Recognition of a phosphatase by a helical minibinder

This site on a phosphatase mixes acidic and basic side chains with small hydrophobic patches. A binder must repay the cost of drawing water away from the charged groups while fitting the nonpolar surface between them. Here the starting design has 69 residues and three helices. All structures and binding effects described are computational predictions, not experimental observations.

Target sequence: MKKFLFDMDGVLFNWEGSFVPMYGDPARMPEEELKKAKQAISQTDFYENLEPLQEGIDLFCHLRTLGQVAILTSVGKYNSDAVAEQKRKALMKVFGYLPEFHYTKSSGEKAAYADKGILIDDRAKAVLPFRKAGGKAILFVGSKEEALKEIRKIA

Starting binder sequence: MGKYPSEMSDEEWEEYKEEFKEELEEIEKEHGDVTLSDLRYFAILLGKLNTDDPKIRAKTERKLHRILR

In silico complex, binder last:
Amino acid sequence: MKKFLFDMDGVLFNWEGSFVPMYGDPARMPEEELKKAKQAISQTDFYENLEPLQEGIDLFCHLRTLGQVAILTSVGKYNSDAVAEQKRKALMKVFGYLPEFHYTKSSGEKAAYADKGILIDDRAKAVLPFRKAGGKAILFVGSKEEALKEIRKIA
Amino acid sequence: MGKYPSEMSDEEWEEYKEEFKEELEEIEKEHGDVTLSDLRYFAILLGKLNTDDPKIRAKTERKLHRILR
């Protein structure tokens, strides 16, 4: 029975949909301004109030019927415990319970879980180090069906 | 062309692979351990940058930045 480790931002919750109206396009922001914006949102209820991404939520629920699911999310360096708590509240709102929850301070640190399950993440910065550590990881492209096709290749 | 890697035909993949050869090779060099599905997705996004619609181009650039940065 397989275990799946789910990222939150960009997989289960619409980080960009809340960030971009407030601060603009992160791809076009100077690094220092982006860092300050991320520090600022760590002190608010930003993560707690993110809208769910239905394709990712549906994938999570589907895989739970077939195997084990858990959360593996990065929370950054600033107010890490507060951000983690916000993310737990967001999961409680969507699912009605708290899934098994793990967090790291950076995406690269997820690779420490390479022998604990299959990572589902929308960032190459998470997926590729996870694979280099010997883990299996799916680059999530916003589609439950695409993810399931890739998962079926993992026999 | 479709939105997702599984919707790309082998013929479309051969065309995109040749058209974006340098970009895809650079991604493989920098990131390593990419799958065929990953490369097809990157090719789809690179192809969307050739749009005349500035909103589609900006959204595509943001997605590439999110994935690769």

Every change is made in the binder, and each trial is compared with the running best, initially the starting design.

Trial 1. S6E+H31I+R62K+R69Y alters widely separated contacts. S6 hydrogen-bonds to target E146 and K149, H31 rests against target L128, R62 forms salt bridges with target E16 and D25, and the R69 backbone bonds to target R123 and K125. The predicted effect is strongly negative. No reliable bound arrangement emerges, so the loss cannot be traced to any one change.

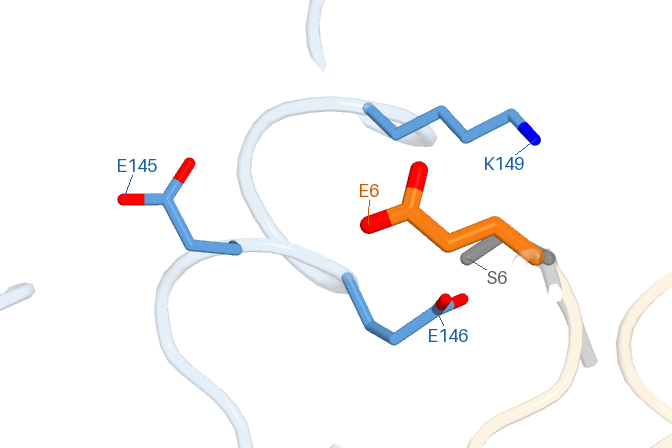
S6E near target E146 and K149, with the old side chain gray, the new one orange and target residues blue. Here and below, any dashes link polar atoms that lie close in one sampled model; the discussion ignores those that don't recur across predictions.

Trial 2. S6R+G32P+R66K+R69H again replaces S6 and R69, along with G32, which has no lasting target contact. R66 pairs with target D122 and hydrogen-bonds to the backbone of target D9. The variant comes out far behind in the prediction. Its placement on the target is uncertain, leaving the cause open.

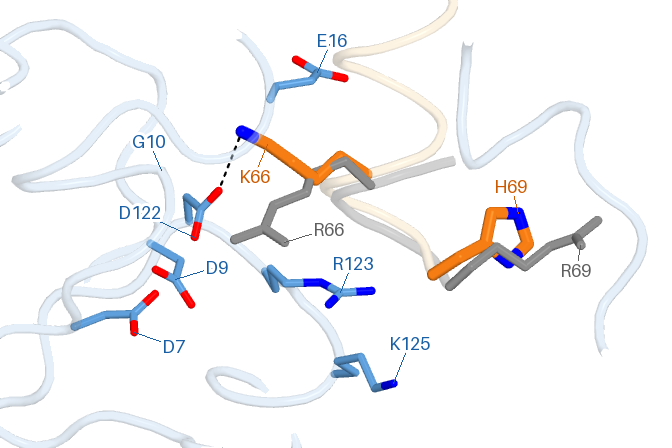
R66K and R69H with target D9, D122, R123 and K125.

Trial 3. H65R+I67F changes the third helix, where H65 touches target A27, while I67 meets target L139 and shares a main-chain hydrogen bond with target A124. The pair is predicted to impair binding. R65 gains a salt bridge to target D25 as binder R62 loses its own, and it sits near the like-charged target R28. F67 still reaches L139 but lacks the main-chain bond. Either disturbance could be responsible.

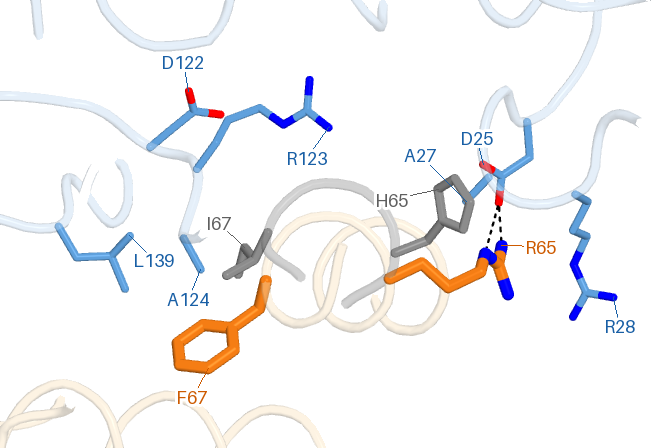
H65R and I67F with target D25, A27, R28, A124 and L139.

Trial 4. R66H replaces the third-helix arginine that links target D9, D122 and R123. It is predicted to be deleterious. Histidine stays against R123 and hydrogen-bonds to D122, but the salt bridge and the bond to D9 disappear. A shorter, mostly neutral side chain probably cannot serve both partners.

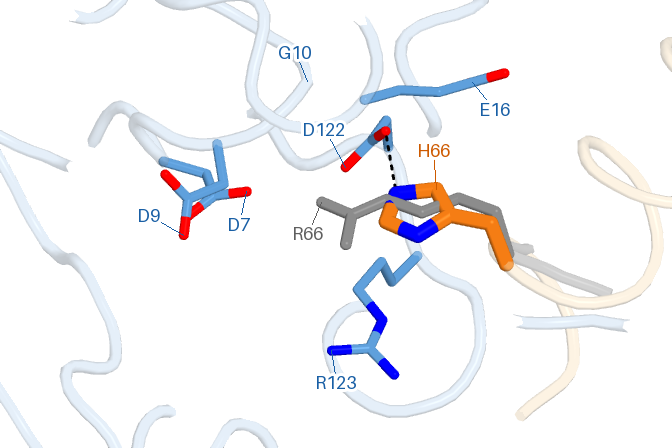
R66H with target D9, D122 and R123.

Trial 5. H31N+D38E changes a first-helix residue lying against target L128 and a second-helix acid that pairs with target R131 and touches target L139. The variant comes out ahead in the prediction and becomes the running best. Both new residues keep the old partners, so the contacts do not explain the gain. Glutamate may reach R131 more comfortably, but neither change is tested alone.

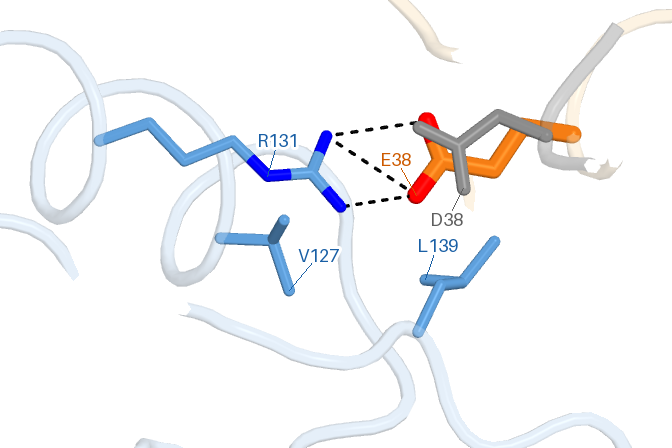
D38E with target V127, R131 and L139.

Trial 6. R66K+R69K exchanges the arginine at target D9 and D122, and the terminal arginine whose backbone bonds to target K125. It is predicted to impair binding severely. K66 keeps the D122 salt bridge but loses the hydrogen bonds to target D9 and R123, and K69 only grazes K125. Conserving charge appears insufficient to preserve this network.

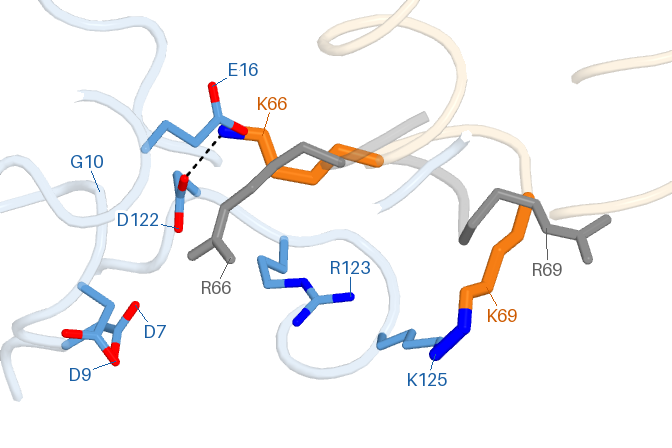
R66K and R69K with target D9, D122, R123 and K125.

Trial 7. S37T adds a methyl group to a second-helix serine that hydrogen-bonds to target E150. The change is predicted to be neutral and is not kept. Threonine retains that bond and adds one to target K153, while binder F42 loses touch with target L139. Gain and loss may roughly cancel.

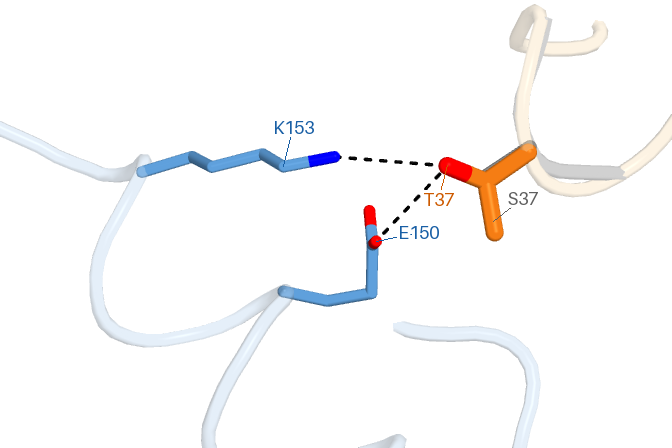
S37T with target E150 and K153.

Trial 8. Y4T+L68A shortens two side chains. Y4, in the opening loop, lies across target V141, S143 and E146, whereas L68 only brushes target A124. The predicted effect is large and negative, and the binder cannot be placed with confidence. Losing the broad aromatic contact is a plausible cause, although L68 might also support the binder's fold.

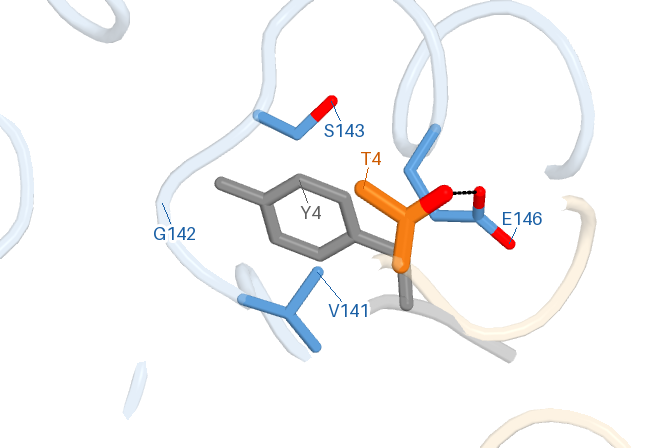
Y4T with target V141, S143 and E146.

Trial 9. N31A+D33E+A58E+R62G replaces N31, which rests on target L128, the peripheral D33 and A58, and R62, which bridges target E16 and D25 and lies against target V20 and P26. The combination is predicted to be highly deleterious. E58 pairs with target R28 but approaches the like-charged D25, while A31, E33 and G62 make only glancing contact. Removing the arginine's salt bridges and putting flexible glycine in a helix are likely costs, though not isolated here.

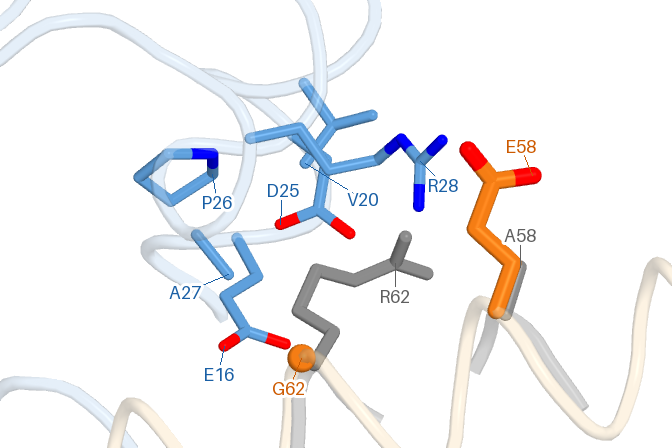
R62G and A58E with target E16, V20, D25 and R28.

Trial 10. E38D+I44G+E61Y+H65R alters the acids paired with target R131 (E38) and target R28 (E61), the histidine at target A27, and I44, which has no persistent target contact. It falls far behind in the prediction. D38 keeps its salt bridge but leaves target L139, and Y61 finds no steady partner. R65 again pairs with target D25 near R28, and binder R62 now loses target E16. Disrupted charge pairing may contribute, as may a helix weakened by G44.

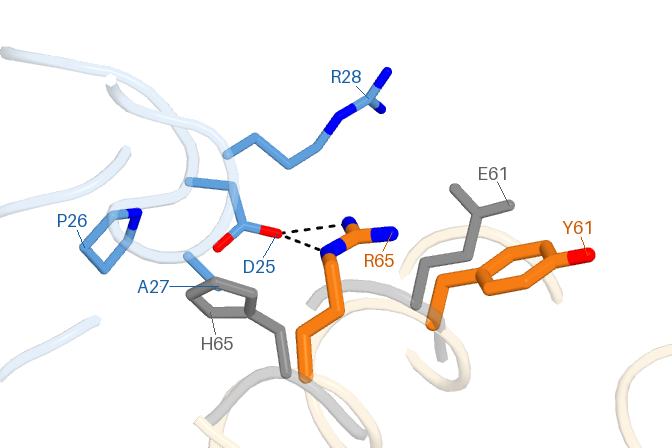
H65R and E61Y with target D25, A27 and R28.

Trial 11. R66K, now alone, replaces the arginine contacting target D9, D122 and R123. The predicted effect is strongly negative. Lysine retains only the D122 salt bridge, and binder R62 fits less closely against target E16. Since histidine also falls short, the site probably needs arginine's combination of charge, reach and several hydrogen-bond donors.

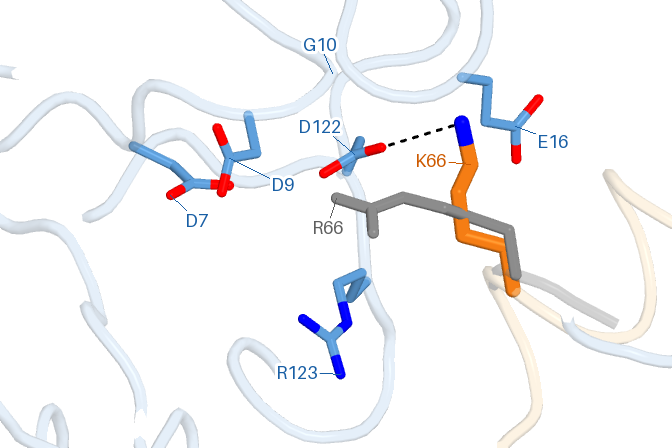
R66K with target D9, E16, D122 and R123.

Trial 12. I67W enlarges the residue that touches target L139 and bonds to the main chain of target A124. It is predicted to impair binding greatly. Tryptophan contacts both, but the main-chain bond is lost, as is the one from the binder's R66 backbone to target R123. As with phenylalanine in trial 3, a bulky ring seems to push the helix end out of hydrogen-bonding position.

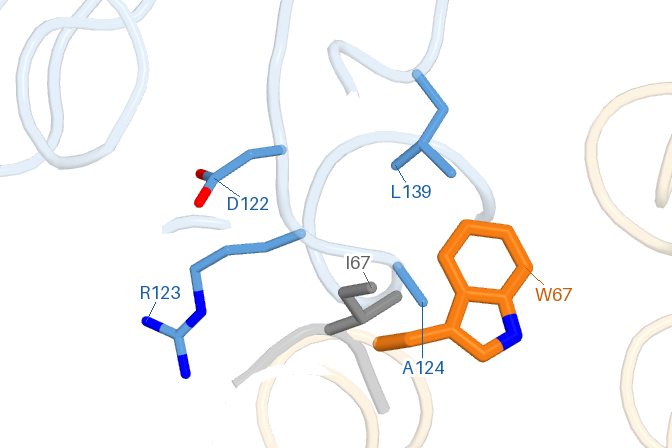
I67W with target R123, A124 and L139.

Trial 13. D33K+K48L+K55E+R69N changes D33, which skims target L128 and R131, two helical lysines without stable target contacts, and R69, whose backbone bonds to target K125. The set is predicted to improve binding and becomes the running best. The N69 backbone bonds to both target R123 and K125, K33 remains marginal, and L48 and E55 stay off the interface. A better-seated terminus or effects within the binder could account for the gain, but no single change can be credited.

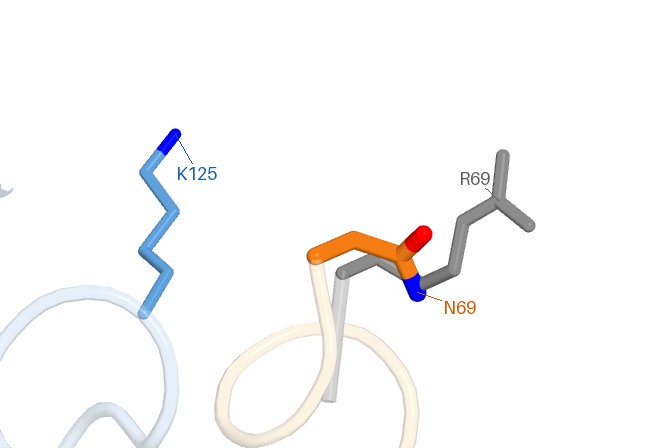
R69N with target K125.

Trial 14. K33I puts a branched hydrophobic residue in place of a loop lysine that scarcely reaches target L128. It comes out behind in the prediction. The I33 backbone gains a hydrogen bond to target R131 and binder N31 settles against L128, but binder V34 leaves L128 and N69 loses its bond to target K125. The rearrangement apparently costs more than it returns.

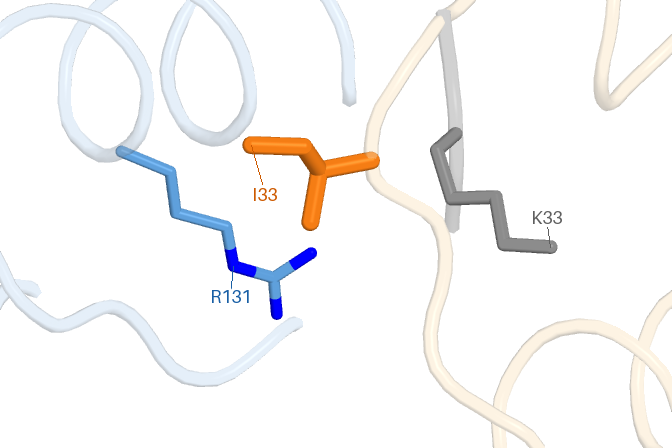
K33I with target R131.

Trial 15. V34F enlarges the neighboring loop residue, which sits against target L128. The change is predicted to be beneficial and is carried forward. Phenylalanine keeps that contact and extends to target A124, probably covering more of this nonpolar patch without displacing other interactions.

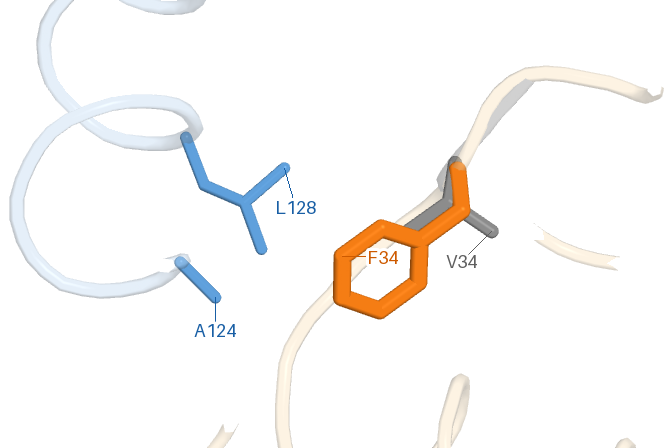
V34F with target A124 and L128.

Trial 16. S6K+E38D+E61Y+N69R changes the serine bonded to target E146 and K149, the acids paired with target R131 and R28, and the terminal residue bonded to target R123 and K125. It comes out far behind in the prediction. The binder shifts, K6 has no lasting partner, and binder Y4 loses its contacts. Y61 trades the salt bridge for contact with target A27, while D38 and R69 keep their partners. Release of the opening loop and loss of the R28 pairing are plausible causes.

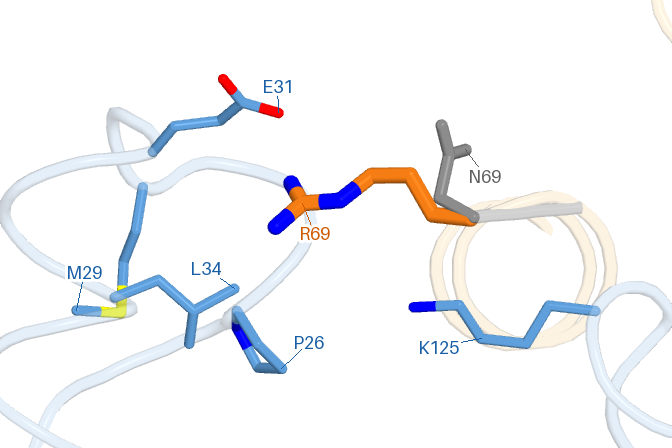
N69R with target P26, M29, E31, L34 and K125.

The overall best is the design from trial 15, carrying H31N+D33K+V34F+D38E+K48L+K55E+R69N. It comes out far ahead of the start in the prediction, with a confidently modelled interface.

Final binder sequence: MGKYPSEMSDEEWEEYKEEFKEELEEIEKENGKFTLSELRYFAILLGLLNTDDPEIRAKTERKLHRILN

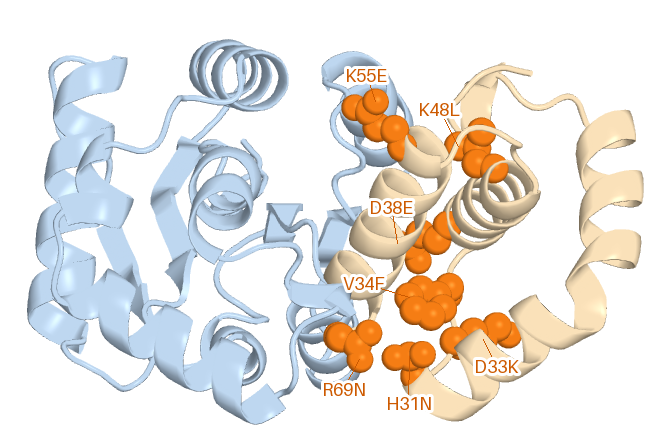
The final complex, with the target pale blue, the binder pale orange and side chains that differ from the start as orange spheres.

The predictions favor a binder whose third helix matches the target's charges: R66 at target D122 and the D9 backbone, R62 between target E16 and D25, and E61 opposite target R28. The evidence is most direct for R66, since the other two change only in combinations. Nonpolar size depends on position. Isoleucine at binder position 67 meets target L139 while preserving a main-chain bond, whereas position 34 benefits from an aromatic ring over target A124 and L128.

Around these, the favored design keeps Y4 and S6 by target E146, glutamate at position 38 facing target R131, and a terminal backbone bonded to target R123 and K125. Either serine or threonine serves at position 37. The predictions disfavor lysine or histidine at 66, large rings at 67 and isoleucine at 33. Less certainly, they also argue against arginine at 65 and against replacing Y4, S6, E61 or R62.